The target is a DUF4440 domain-containing protein from Actinomycetota, and the chain used here may be just one domain of it.

Target sequence: MALIDDLLELERGFWASAGTTSYYETHMSDNGLCVFSFGHLDKEGTKAGVESAGPWTHFDFNDIQVHVLDDHAATISYRADADRDGKPYRAMVTSVYSRATGKWQLVVHQQTELAET

The starting design is a 63-residue helical minibinder: MSRAEEVIEGFLRFAEIMAIDFDNLDKLYAIFEDMWEAQGLEDEEELEEAFEEMLEKYKELNQ

Modelled complex:
Amino acid sequence: MALIDDLLELERGFWASAGTTSYYETHMSDNGLCVFSFGHLDKEGTKAGVESAGPWTHFDFNDIQVHVLDDHAATISYRADADRDGKPYRAMVTSVYSRATGKWQLVVHQQTELAET
Amino acid sequence: MSRAEEVIEGFLRFAEIMAIDFDNLDKLYAIFEDMWEAQGLEDEEELEEAFEEMLEKYKELNQ
């Protein structure tokens, strides 16, 4: 299985997790961090946020790039094009993954919201 | 803008993006406190006041 397919499957799982914490429990590193323009959340804060979040009606990832850093670390970047009940959200995303524990886990996830033109 | 105001505005933007359910204030407070601490803010009375200000602002935006 290609690395890009593995990382995309994980990213789609995170984006589909609204309302529950189990995906983050399993796939986010204990020292992981989610970063936004307005701040950052550690694993417990991210789980609290996703538990309280509403689901995306639709999301799609475009312009996907993977960079291999070493045998145990890689990044994936993409543009997210998402919608919740007719309200669009677009962001440039980079996620950093490590498999030092034996499986890929999210270490850093950053979203940079795209400004209106 | 002060760091406290940045946390309030950042939380409100986060809540808009994520469509956060405001039914469980204890969970909201935990998220807000995490952002508060990430800005290097340590005063608990200021935290509680800022959280209440955020809630009032949320109500104004959703009238």

The site on the target combines a helical stretch from E44 to S52 with strand residues F36, H40, L41, R84, K87, Y89 and E113 and loop residues F38, D42, A53, G54 and W56. All structures and effects on binding described here are computed predictions, not laboratory measurements.

Mutations are always in the binder, and each variant is compared with the parent, the best design up to that point. The starting design is the first parent, and it cannot be placed on the target with confidence.

Once G10D is made, the binder is predicted to grip the target more loosely than the parent does. The mutation puts a negative charge in the binder's first helix where there was no side chain. Neither design has a reliable pose, so contacts cannot explain the loss, and G10 stays.

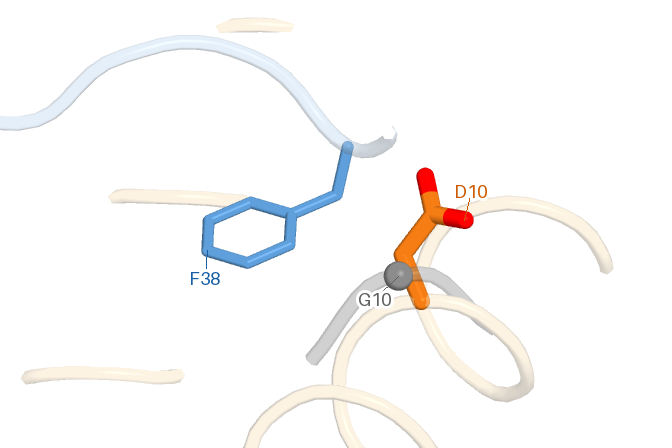
Close-up of G10D near target F38, with the old side chain in gray, the new one in orange and target residues in blue. Throughout, dashed lines are the polar contacts of just the one model drawn; the text goes by what most predictions agree on, which may be fewer bonds.

I20N: a worse binder, by prediction. A branched hydrocarbon in the loop between the binder's first two helices becomes a polar amide. Losing nonpolar surface may be the cost, although the placement is too uncertain to tell. The parent keeps I20.

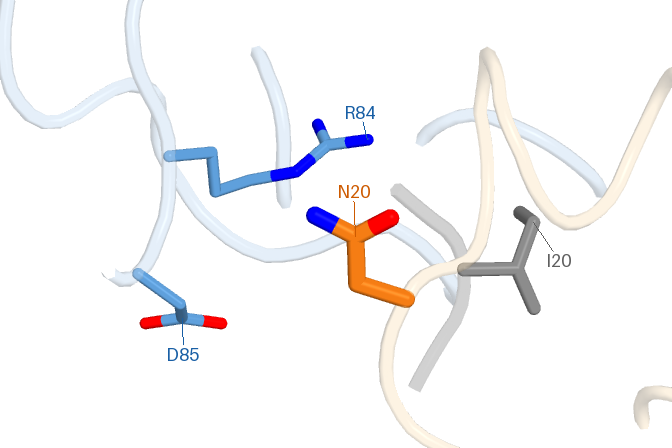
I20N with target R84 and D85, the old binder laid onto the new pose.

There is reason to expect that A38Y makes binding neither stronger nor weaker. A large aromatic ring replaces a methyl group in the binder's second helix, yet the pose remains unsettled. The mutation is not kept.

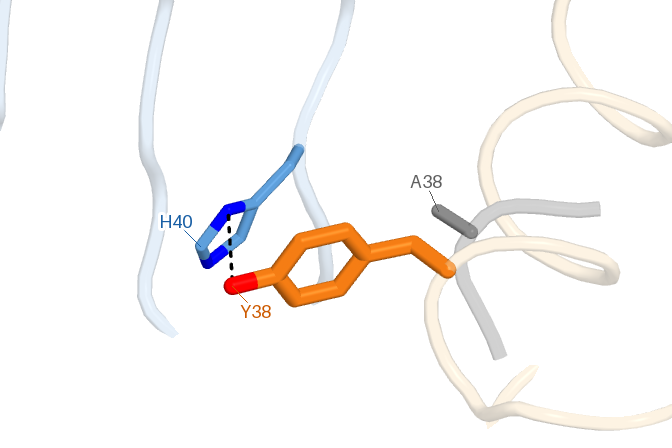
A38Y beside target H40.

What happens to predicted binding with I20L is that it stays put. Leucine matches isoleucine in size and is also a branched hydrocarbon, which may be why the loop accepts it more readily than asparagine. There is still no dependable pose, and the parent is unchanged.

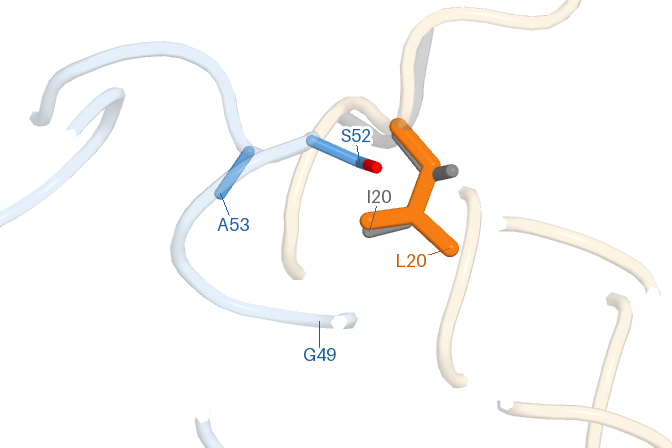
I20L with target G49, S52 and A53.

R13I, compared with the parent, produces looser modelled binding. The binder's first helix loses a long, positively charged side chain and gains a short one that branches next to the backbone. With no trustworthy contacts, the effects of charge and shape cannot be separated. R13 stays.

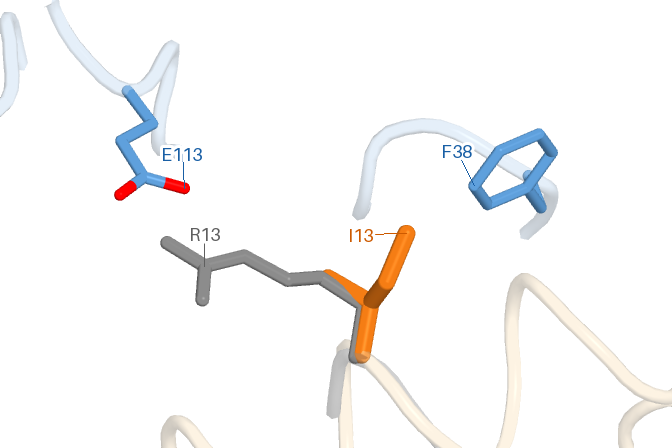
R13I with target F38 and E113.

The predicted effect of F14I on binding is unfavorable. This position in the first helix remains hydrophobic but trades a flat ring for a shorter, branched group. Hydrophobicity alone seems insufficient here, though no reliable pose backs that inference. F14 is retained.

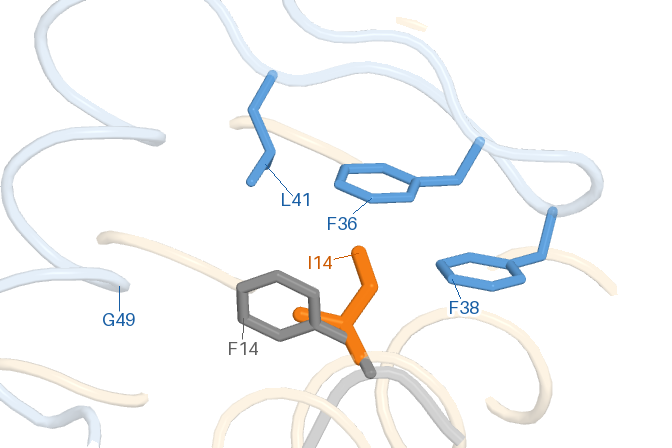
F14I among target F36, F38, L41 and G49.

Once I31L is made, the binder is expected to hold the target about as tightly as the parent does. Moving the branch point of this side chain in the second helix preserves its volume and leaves the docking just as uncertain. The parent keeps I31.

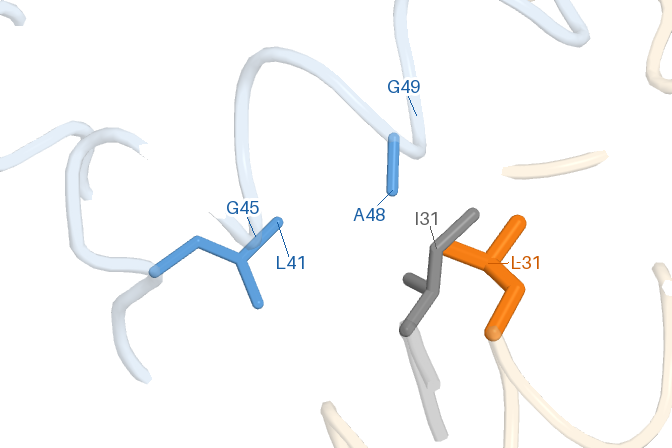
I31L with target L41, G45, A48 and G49.

F14G: weaker predicted binding. Glycine removes the side chain altogether and also tends to destabilize helices. Either could matter, and without a credible pose the two cannot be told apart. The variant is dropped.

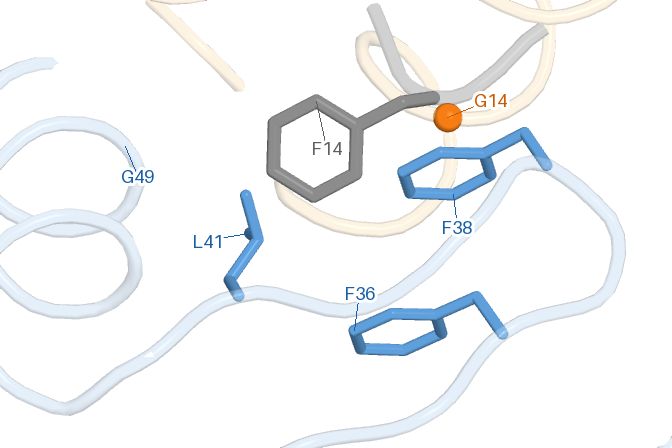
F14G with target F36, F38, L41 and G49.

F14M can be expected to leave binding about where it is. Methionine is long, flexible and nonpolar, so it may fill the space of the ring in a way that isoleucine and glycine cannot. The placement is again doubtful, and the parent keeps phenylalanine.

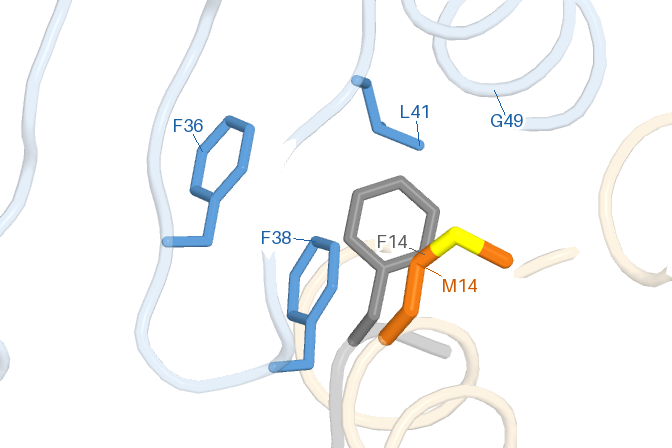
F14M alongside target F36, F38, L41 and G49.

With I20S, predicted binding goes down. Serine is the second polar residue to fare poorly at this loop position, while leucine is tolerated. The pattern suggests a need for some nonpolar bulk, although no firm contacts confirm it. I20 remains.

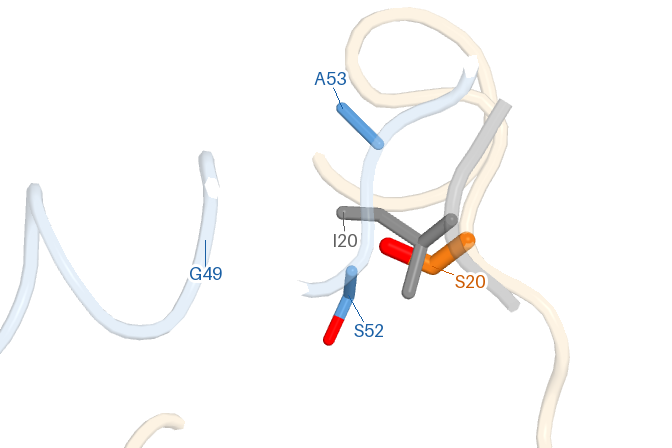
I20S near target G49, S52 and A53.

R13L yields looser computed binding than the parent. Leucine suits a helix better than isoleucine does, so poor helix formation is unlikely to account for both losses at this position. Arginine's charge or reach is the more plausible requirement, with the pose still unresolved. R13 is kept.

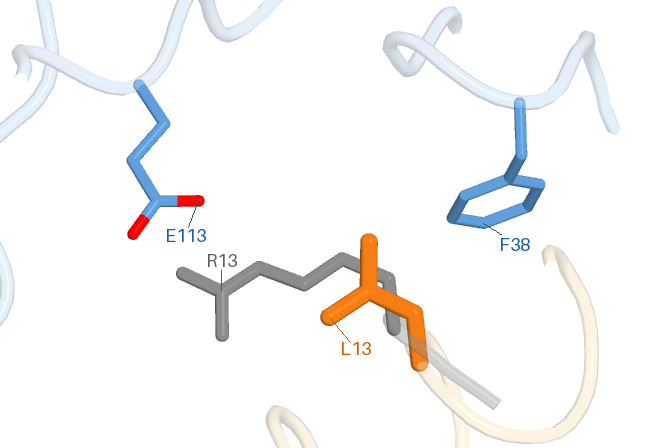
R13L next to target F38 and E113.

The predicted effect of A38R on binding is null. As with tyrosine, a much larger side chain at this spot in the second helix neither helps nor settles the docking. The position appears permissive in this parent, and alanine stays.

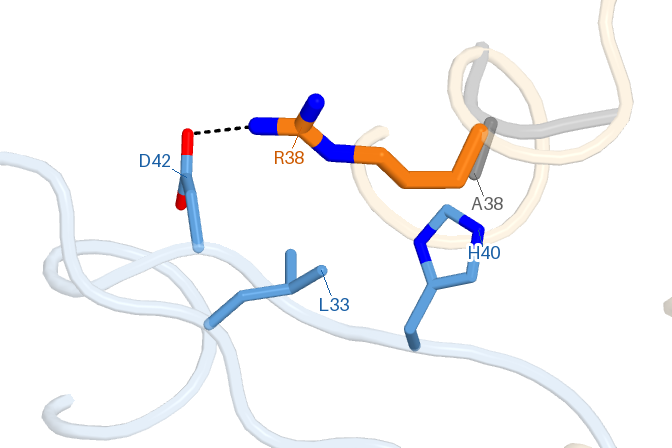
A38R with target L33, H40 and D42.

Once K27Q is made, the modelled grip on the target is about the same as the parent's. The second helix loses a positive charge but keeps a long polar side chain. Neither pose is firm enough to show what that charge does, and the mutation is not carried forward.

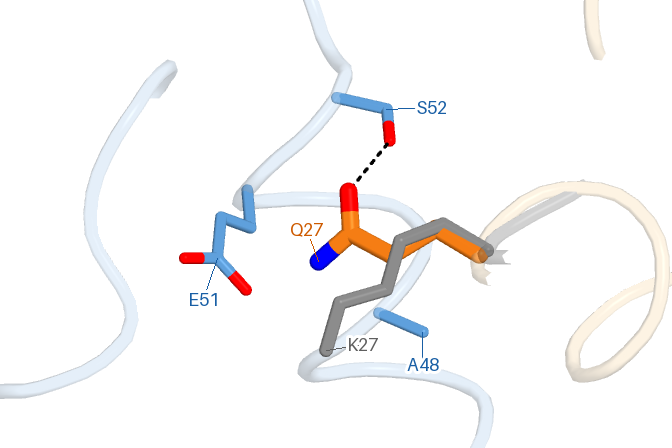
K27Q with target A48, E51 and S52.

A30V: a far better binder, as predicted. The parent has no reliable placement, whereas this variant docks with confidence, and V30 in the binder's second helix rests against A48 in the target's helix. An alanine on the target leaves room for a neighbor to come close, and valine's two extra methyl groups plausibly fill that room. One small contact is a modest explanation for so large a gain, so it may work by settling the whole binder into one position. A30V becomes the parent.

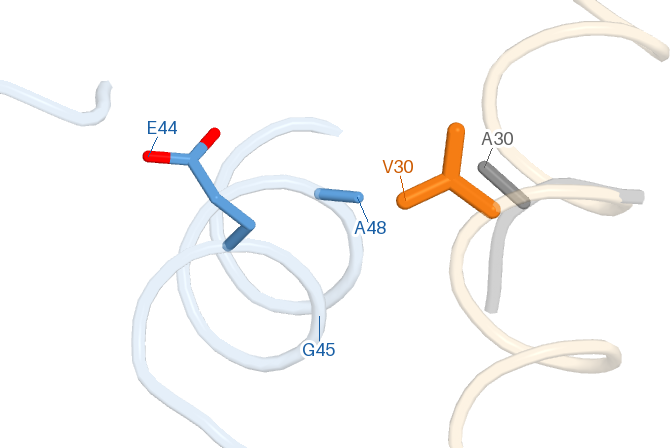
A30V with target E44, G45 and A48.

There is reason to expect that F14Y, added to A30V, makes binding stronger. The binder's F14 sits against target F36, F38, L41 and G49, a nonpolar patch where the glycine leaves space for a broad ring. Y14 touches the same residues, and no hydrogen bond to the target appears for its hydroxyl, so the contacts do not explain the improvement. They do suggest why the shorter isoleucine and glycine do poorly here. A30V+F14Y is the new parent.

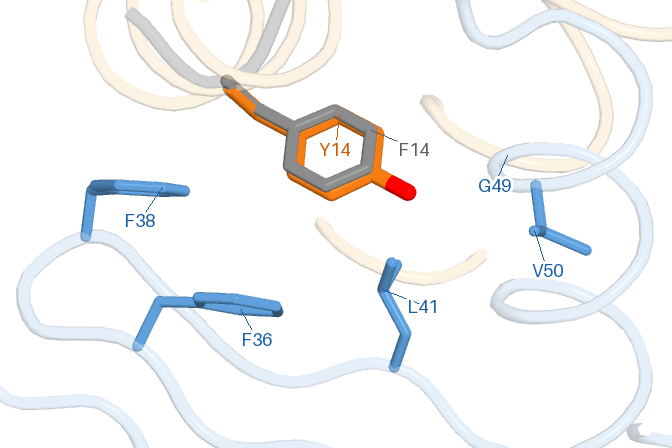
F14Y among target F36, F38, L41, G49 and V50.

With M18F, computed binding holds steady. M18, at the end of the binder's first helix, lies against target A53 and makes a hydrogen bond between its backbone and that of target G54. F18 keeps this bond but exchanges A53 for the aromatic rings of target F36 and W56. The new packing seems only to make up for the old, and the parent keeps M18.

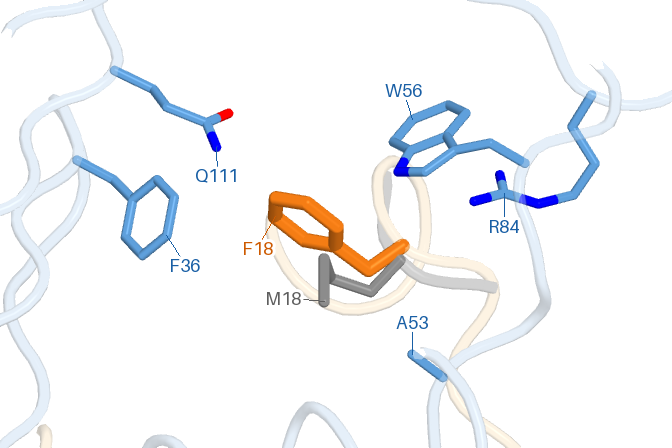
M18F with target F36, A53, W56, R84 and Q111.

Y14I produces far looser predicted binding than the parent. Tyrosine covers the patch formed by target F36, F38, L41 and G49, but with isoleucine the binder no longer has a dependable pose, even with V30 present. This agrees with F14I in the starting design and suggests that a short, branched side chain cannot span the patch. Y14 stays.

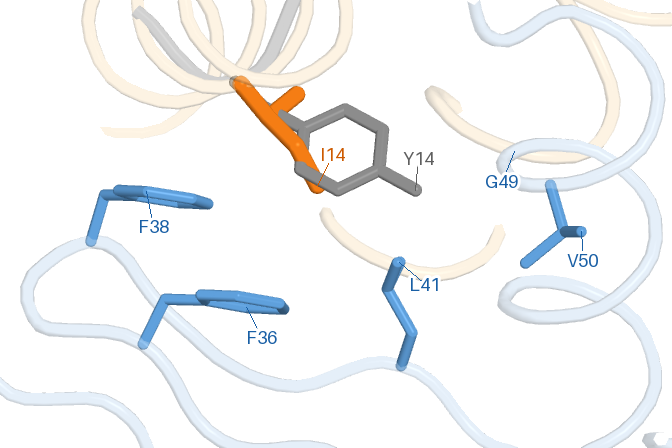
Y14I with target F36, F38, L41, G49 and V50.

The expected effect of D34S on binding is unfavorable. D34, in the binder's second helix, touches target L41 and G45 and hydrogen bonds to the backbone of target D42 and G45, despite lying near the negative charge of D42. Serine removes that repulsion, keeps a bond to the D42 backbone and adds one to its side chain. However, it loses the bond to G45 and the packing on both L41 and G45.

Other contacts shift as well. Binder I17 loses target W56, binder I31 loses target L41, and binder E37 comes close to target D42, creating another pairing of like charges. Aspartate is well suited to accepting hydrogen bonds from backbone at the start of a helix, and its fit there seems to outweigh the nearby charge. D34 is retained.

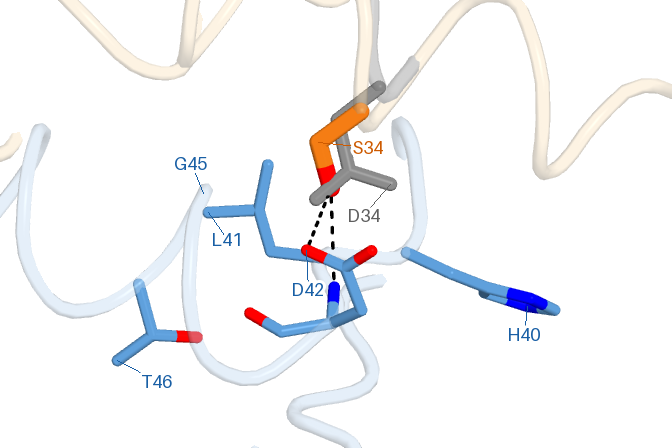
D34S with target H40, L41, D42, G45 and T46.

Once I20M is made, the binder is predicted to grip the target far more loosely than the parent does. In the binder's loop, I20 nestles against target G49, S52 and A53, while M20 loses G49 and only grazes the other two. Methionine is nonpolar, so this shallow surface of small residues apparently asks for shape too. A compact, branched hydrocarbon would fit all the results here, including the tolerance of leucine and the losses with asparagine and serine in the starting design. I20 is kept.

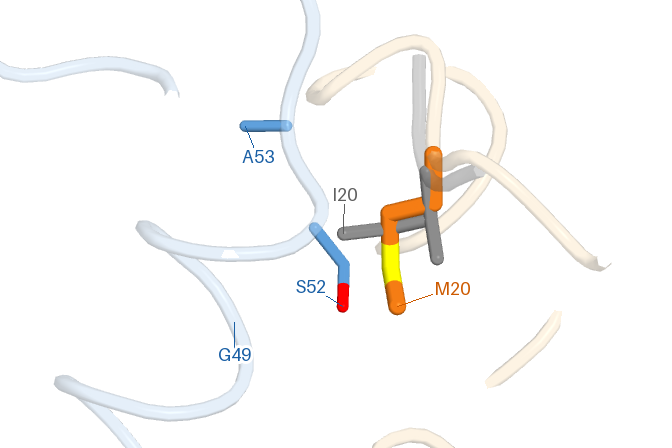
I20M with target G49, S52 and A53.

The best design overall is A30V+F14Y. It is predicted to bind far better than the starting design, and its modelled interface is confident.

Final sequence: MSRAEEVIEGFLRYAEIMAIDFDNLDKLYVIFEDMWEAQGLEDEEELEEAFEEMLEKYKELNQ

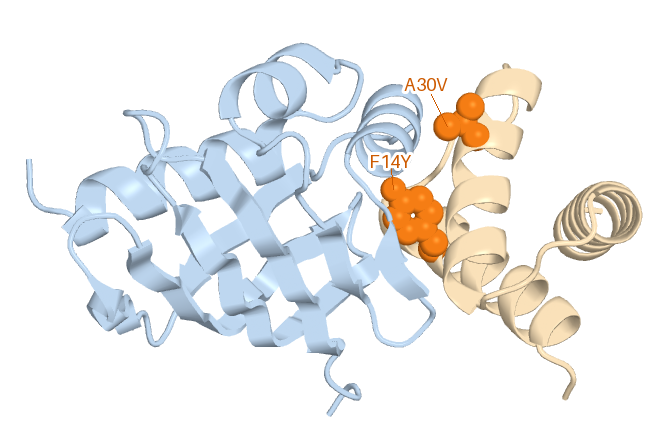
The final complex, with the target in pale blue, the binder in pale orange and the side chains that differ from the start as orange spheres.

Against this target, the predictions favor a nonpolar core of closely fitted side chains. Binder position 14 does best with an aromatic ring, tyrosine ahead of phenylalanine, over target F36, F38, L41 and G49. Position 30 favors valine over alanine against target A48, and position 20 favors a branched hydrocarbon against target G49, S52 and A53. In the final model, binder I17 extends this core to target F38, W56 and Y89, I31 to target L41, A48 and G49, and M35 to target F38 and L41, though I17 and M35 are never varied.

Polar contacts surround the core. The predictions favor aspartate at binder position 34, bonded to the backbone of target D42 and G45, and arginine at position 13, which lies on target F38 and forms a salt bridge with target E113. That bridge may explain why both hydrophobic replacements fare worse. Binder E16 pairs with target K87 and binder K27 with target E51, although the first is untested and the second accepts glutamine in the starting design. The binder's backbone at M18, A19 and D21 bonds to the target's backbone at G54 and S52.

Positions 18 and 38 tolerate the larger residues tried, and position 31 tolerates leucine, all without predicted gain; the results at 31 and 38 come only from uncertain poses. The predictions argue against isoleucine or glycine at 14, polar residues or methionine at 20, isoleucine or leucine at 13, aspartate at 10, and trading D34 for serine to escape a nearby like charge.